Design review of a minibinder against a DUF5082 protein

The binder covered a long helical surface on the DUF5082 domain-containing protein from Bacillota bacterium, with hydrophobic patches at either end and many polar and basic side chains between them. All structures and outcomes described here were predicted by computation, and none was measured.

Target sequence: MEKKDLKEIINLFRKNIKIIEKRLEIQNGNLNSKKNTIDNFKKPINLNKNEDQTKKVEKMTNDINESIKKNIQYTKKLTNIKDQFDLLYKTNPTDDNIDIIIKKINDDILYLTEKLKIETNKNSKRSTEIQKLFEDIIKI

Starting binder, with 65 residues and two helices: MTLTEKLKKSAEFNRAILEAEEAIQKKVDIAFKESGGGDEAVFKVFAIFDKGILEAVKANEEILK

Here is the predicted structure of the unmutated complex.
Amino acid sequence: MEKKDLKEIINLFRKNIKIIEKRLEIQNGNLNSKKNTIDNFKKPINLNKNEDQTKKVEKMTNDINESIKKNIQYTKKLTNIKDQFDLLYKTNPTDDNIDIIIKKINDDILYLTEKLKIETNKNSKRSTEIQKLFEDIIKI
Amino acid sequence: MTLTEKLKKSAEFNRAILEAEEAIQKKVDIAFKESGGGDEAVFKVFAIFDKGILEAVKANEEILK
């Protein structure tokens, strides 16, 4: 691999890692805000009086918790990507392993890009469901 | 498409979405502060942010193809 091509790849890795990290932070904040909002519904409503609303809150809570778990997994994968990126700087460019490291980082960046797109779609659906649940709860 | 070309497209896509996320977050923070931060404002904030980001994804998803 030519020196110029490696430099371009390193710059693309650095750019993707920085951008993906910021996106994960924003998504984590959004999920935690939604969790706090759902948890607040449990407090003031006496959900024991409305079985249907109780089940909807439980289902939404489980859905949000599953996405929080996935966000933790994606953050751990990003940490591993950063470790592999640091290893790339310490690896001799003529080492046979450099292509393996590059491919791993590439594949993991593309994986996180697709997963963040999927989570964006889930978040939009959640916002609609949370609003409907709130409207149902205050309905009198 | 090469892995490098896919990586360039991924960076372009993610940057476009991040820029939208940051811009909408600023708008949302102002709206929430001005509303006094009640429960109804929280749901409007969720809707504004998430619908805006989904629209940004839809507007830019062709980049990944």

Each design added mutations to the best design so far, initially the starting binder.

1. Phe13Glu/Val42Gln was predicted to destabilize the complex. Binder Phe13 had rested against target Thr113 and Lys117, which glutamate only grazed. Gln42 gained a hydrogen bond to target Ser33, but binder Asp50 lost its bond to target Asn30. The lost ring packing may have contributed, though neither mutation was tested alone.

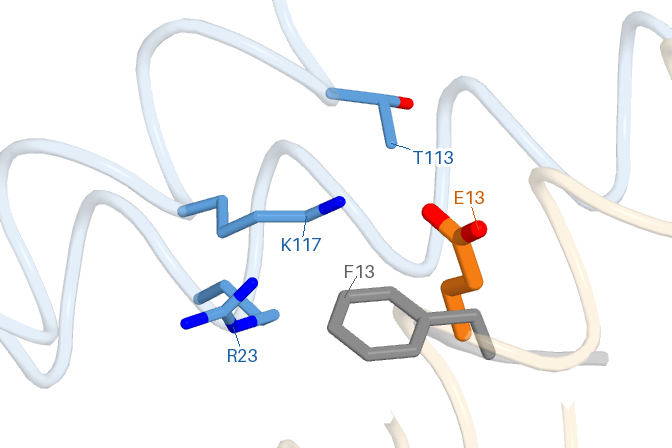
Phe13Glu, with the old side chain in gray, the new one in orange, and target Arg23, Thr113 and Lys117 in blue. Each close-up shows one of several predicted models, with close polar atoms joined by dashes; the text counts only contacts that most of the models share.

2. Glu21His/Val57Ile was predicted to destabilize the complex severely. Binder Glu21 had formed a salt bridge with target Arg23, which a mostly neutral histidine could hardly replace. The binder shifted, bringing His21 against target Ile19 and moving position 57 from target Lys117 and Thr120 to Leu110.

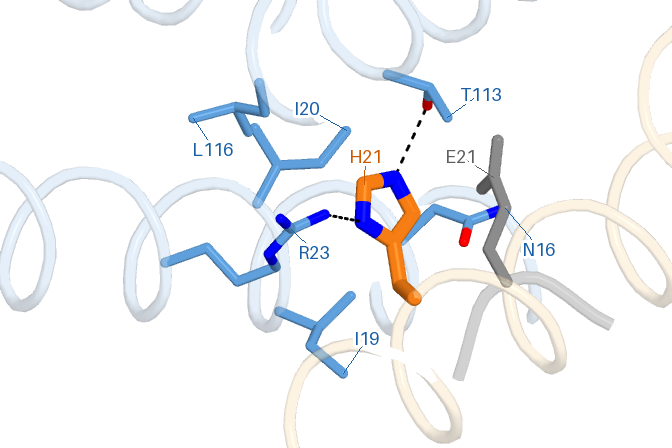
Glu21His near target Ile19 and Arg23, with the old binder laid onto the new pose.

3. With Lys8Met/Asn14Pro/Phe46Trp, the prediction was a large destabilization. No reliable binding arrangement emerged, so the new contacts were unknown. Proline probably disturbed the first helix and could not reproduce Asn14's hydrogen bonds to target Arg23 and Thr113, while methionine lacked the charge that had paired Lys8 with target Glu8.

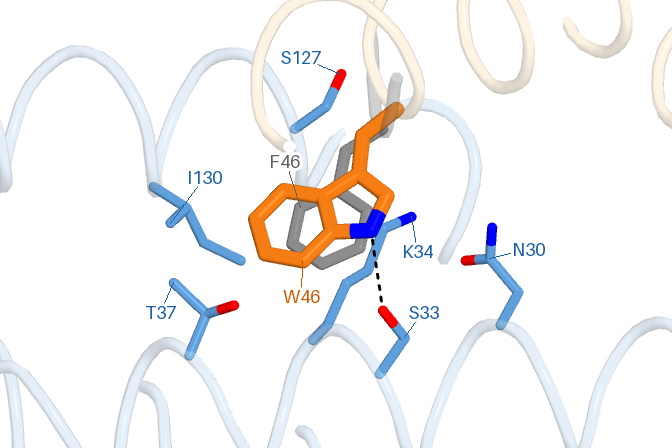
Phe46Trp with target Ser33, Lys34, Thr37 and Ile130.

4. Leu3Lys/Ala11Ile/Asp50Gly greatly destabilized the modelled complex. Binder Asp50 had formed a salt bridge with target Lys34 and hydrogen bonds with Asn30 and Ser127. The binder now sat differently, with Gly50 only brushing target Ile26. Losing that polar network was a plausible cause, as was glycine's poor fit in a helix.

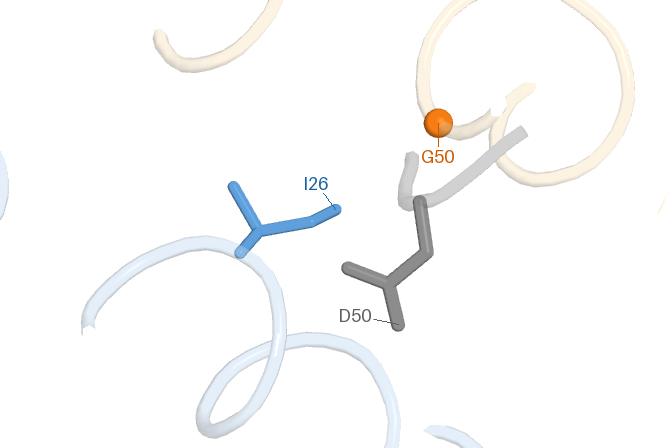
Asp50Gly near target Ile26, with the old binder laid onto the new pose.

5. Asn14Asp/Leu18Phe/Phe49Glu was expected to destabilize the complex sharply. In a different pose, binder Asp14 paired with target Arg14, and Phe18 found no steady partner where leucine had covered target Ile19, Lys22 and Arg23. Binder position 49 also moved from target Ile26 and Asn30 to Ile19.

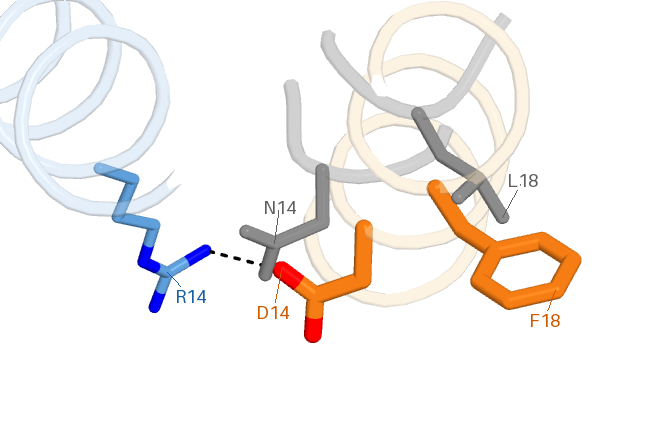
Asn14Asp/Leu18Phe and target Arg14, with the old binder superimposed on the new pose.

6. For Leu7Lys/Phe43Val, strong destabilization was predicted. Leu7 had nestled against target Leu12, Phe13 and Ile109, and Phe43 against target Thr37, Phe41, Ile130 and Phe134. The binder took another pose in which neither replacement made much contact. Adding charge at one hydrophobic patch while shrinking the side chain at the other probably loosened both ends.

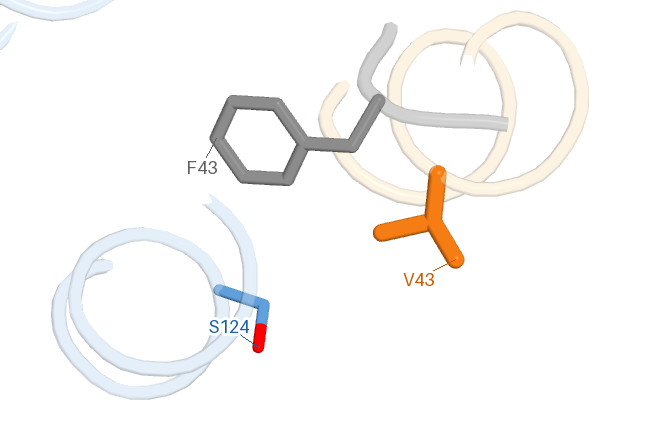
Phe43Val near target Ser124, with the old binder superimposed on the new pose.

7. Asp39Ala/Phe43Met/Leu54Ala was predicted to stabilize the complex and became the best design so far. Ala39 kept aspartate's contact with target Phe134, perhaps suiting the ring better without a charge. Met43 stayed on the hydrophobic patch, exchanging target Phe41 for Gln131, while Ala54 gave up most of leucine's contact with target Asn121 and Ser124. No single mutation could be credited, and all three were carried forward.

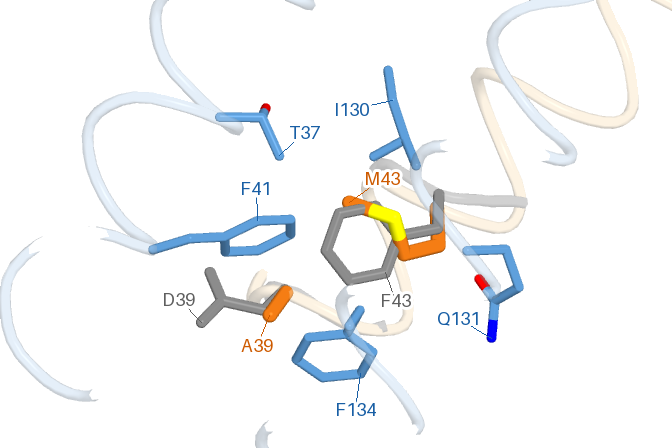
Phe43Met/Asp39Ala beside target Phe41, Ile130, Gln131 and Phe134.

8. Glu21Gln/Val42Ser/Phe46Asp destabilized the predicted complex. Gln21 lost the salt bridge to target Arg23, and Ser42 lost valine's contact with target Thr37. Asp46 hydrogen-bonded to target Ser33, apparently too little compensation for a ring that had spanned target Ser33, Lys34, Thr37 and Ser127.

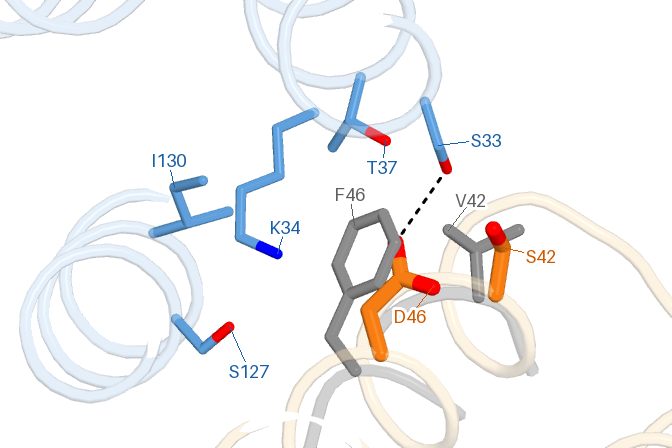
Phe46Asp/Val42Ser beside target Ser33, Lys34 and Thr37.

9. Ser10Asn/Ile17Phe/Glu40Asp was computed to destabilize the complex. Asn10 retained serine's hydrogen bonds to target Asn16 and Thr113, Phe17 added contact with target Thr120, and Asp40 stayed on target Phe134. However, binder Lys6 and Leu7 lost target Leu110 and Ile109, respectively, so the added bulk may have disturbed nearby packing.

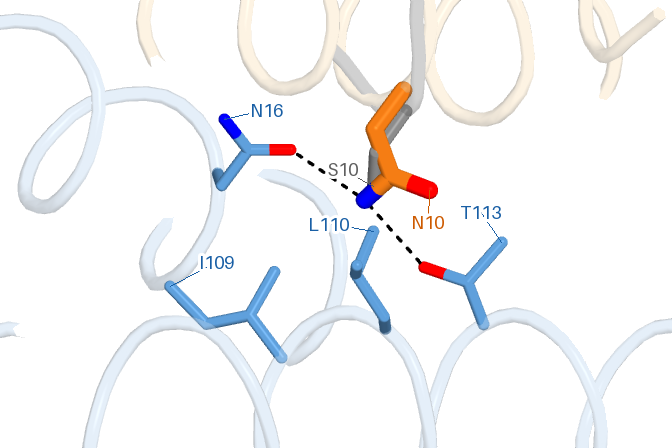
Ser10Asn among target Asn16, Ile109, Leu110 and Thr113.

10. Lys8Glu/Met43Phe/Ala47Ser left predicted stability about the same and was not kept. Binder position 8 went from a salt bridge with target Glu8 to facing it with a like charge, while still touching target Leu12. Phe43 traded target Thr37 for Phe41, and Ser47, like alanine, scarcely reached target Ser127. The salt bridge appeared dispensable.

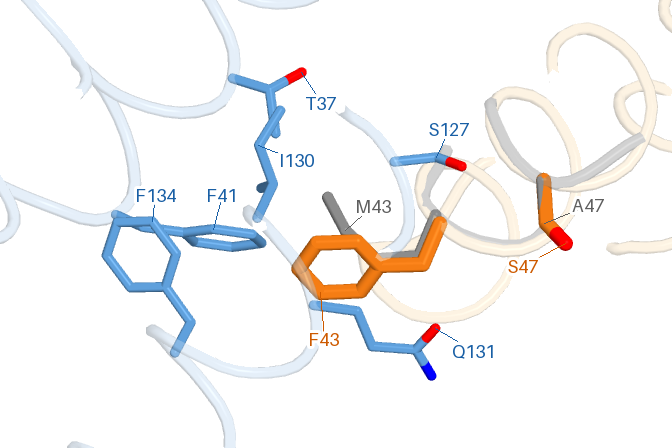
Met43Phe/Ala47Ser near target Phe41, Ser127, Ile130 and Phe134.

11. Lys8Glu/Met43Phe/Val57Leu was predicted neither to stabilize nor to destabilize the complex, and was set aside. Leu57 sat more firmly than valine on target Thr120 and Asn121, without net benefit. Phe43 again covered target Phe41, Ile130 and Phe134, suggesting that phenylalanine and methionine served this patch similarly.

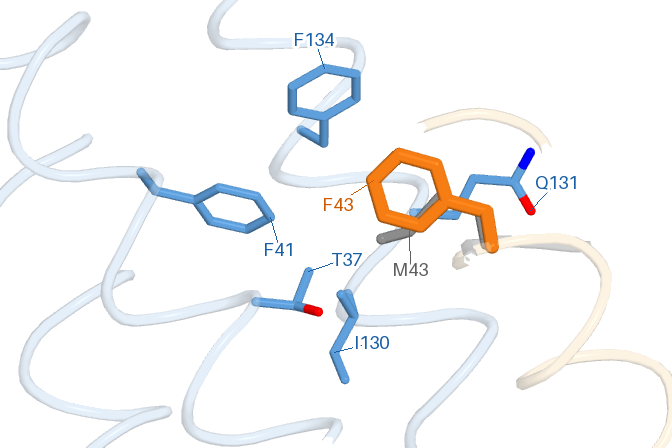
Met43Phe against target Thr37, Phe41, Ile130 and Phe134.

12. After Leu3Thr/Phe13Tyr/Phe49His, modelled stability was essentially unchanged, and the best design so far stood. Thr3 still touched target Asn106, and His49 added a hydrogen bond to the existing contact with target Asn30. Tyr13 only skimmed target Lys117, where phenylalanine had packed. Small gains and losses may have cancelled.

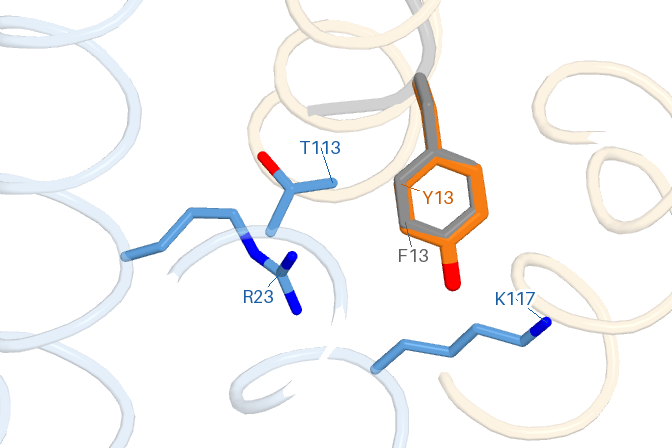
Phe13Tyr near target Arg23, Thr113 and Lys117.

13. Leu3Arg/Lys6Gly/Glu40Met made no clear difference to predicted stability and was dropped. Arg3 extended beyond target Asn106 to Ile102 and Lys103, whereas Gly6 nearly lost lysine's contact with target Leu110. Met40 lay on target Phe134 as glutamate had. These positions seemed tolerant of quite different chemistry.

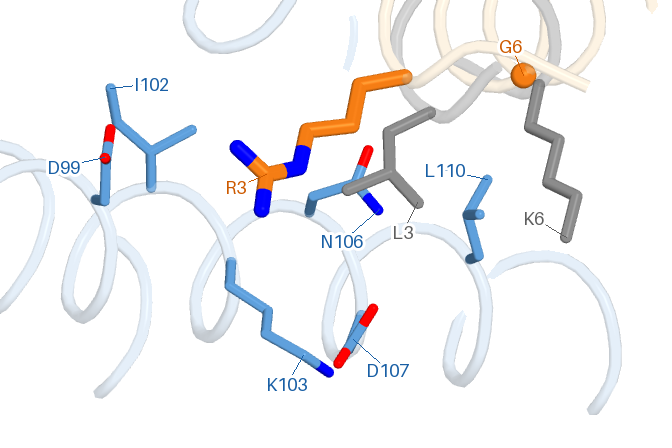
Leu3Arg/Lys6Gly beside target Ile102, Lys103, Asn106 and Leu110.

14. Ala11Leu/Leu18His/Glu40Val was predicted to be roughly neutral and was not retained. Leu11 added packing against target Asn16, and Val40 reached target Ile138. His18 kept leucine's contacts with target Ile19 and Lys22 but lost Arg23, possibly offsetting those additions.

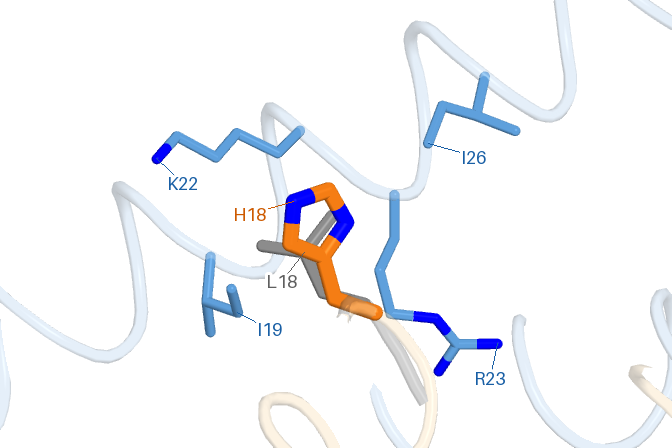
Leu18His among target Ile19, Lys22, Arg23 and Ile26.

15. Ser10Arg/Ile24Gly stabilized the modelled complex, and both mutations were carried forward. Serine had hydrogen-bonded to target Asn16 and Thr113; the longer arginine instead bonded to the side chain and backbone of target Asn106 and lay against Leu110. Binder position 24 had no steady target contact before or after, but neighbouring Gln25 gained packing with target Ile26 and a hydrogen bond to Asn30. Either mutation could therefore have contributed.

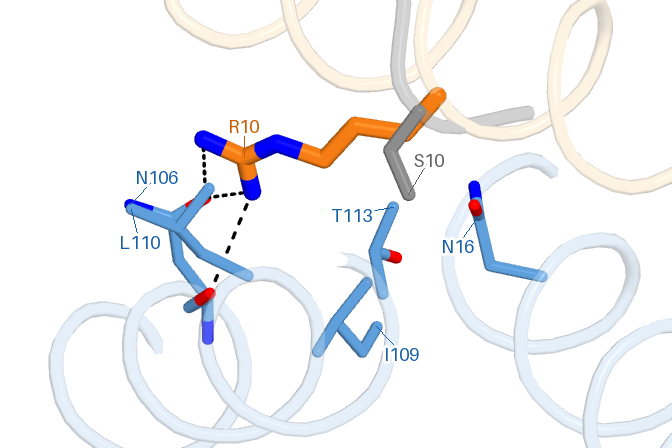
Ser10Arg with target Asn16, Asn106, Leu110 and Thr113.

16. Arg15Glu/Ile17Val/Leu18His was predicted to destabilize the complex. Glu15 replaced a like-charge approach to target Lys15 with a salt bridge, and Val17 still touched target Arg23. However, His18 lost target Ile19, binder Glu22 lost target Ile26, and binder Gln25 lost target Asn30. These losses may have outweighed the new charge pair, though Leu18His had been tolerated in design 14.

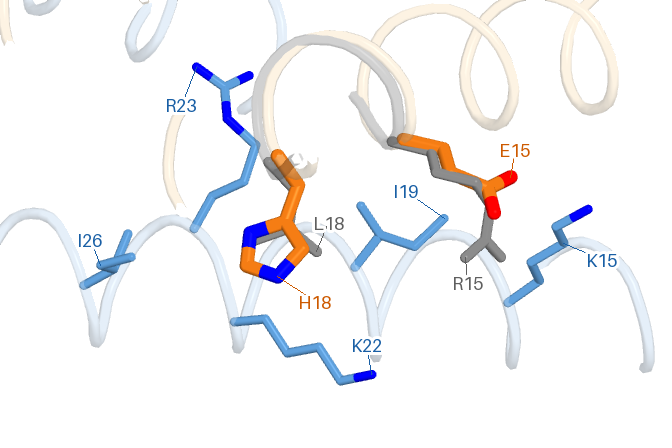
Leu18His/Arg15Glu near target Lys15, Ile19, Lys22 and Arg23.

The best design overall was design 15, which carried Ser10Arg/Ile24Gly/Asp39Ala/Phe43Met/Leu54Ala and was predicted to form a far more stable complex than the starting binder.

Final sequence: MTLTEKLKKRAEFNRAILEAEEAGQKKVDIAFKESGGGAEAVMKVFAIFDKGIAEAVKANEEILK

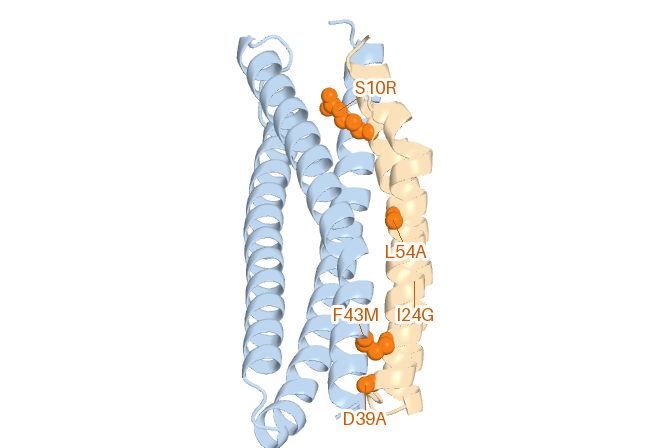
The final complex, with the target in pale blue, the binder in pale orange, and side chains that differ from the start as orange spheres.

The predictions favored hydrophobic anchors at both ends of the binder: Leu7 against target Leu12 and Phe13, and methionine or phenylalanine at position 43 against target Ile130 and Phe134. Between them, they favored aromatic rings at binder positions 13 and 46, leucine at 18, and matched polar partners: Asn14 for target Arg23 and Thr113, Glu21 for target Arg23, and Asp50 for target Lys34 and Ser127. Binder Arg10 reaching target Asn106 and an uncharged Ala39 beside target Phe134 accompanied the gains, while binder positions 3, 8 and 40 accepted varied side chains in some designs.

The predictions disfavored designs that put charge at binder positions 7, 13 or 46, shrank 43 to valine, removed the acid at 21 or 50, or replaced Asn14 with proline or aspartate. Because mutations always came in groups, each of these preferences remained an inference.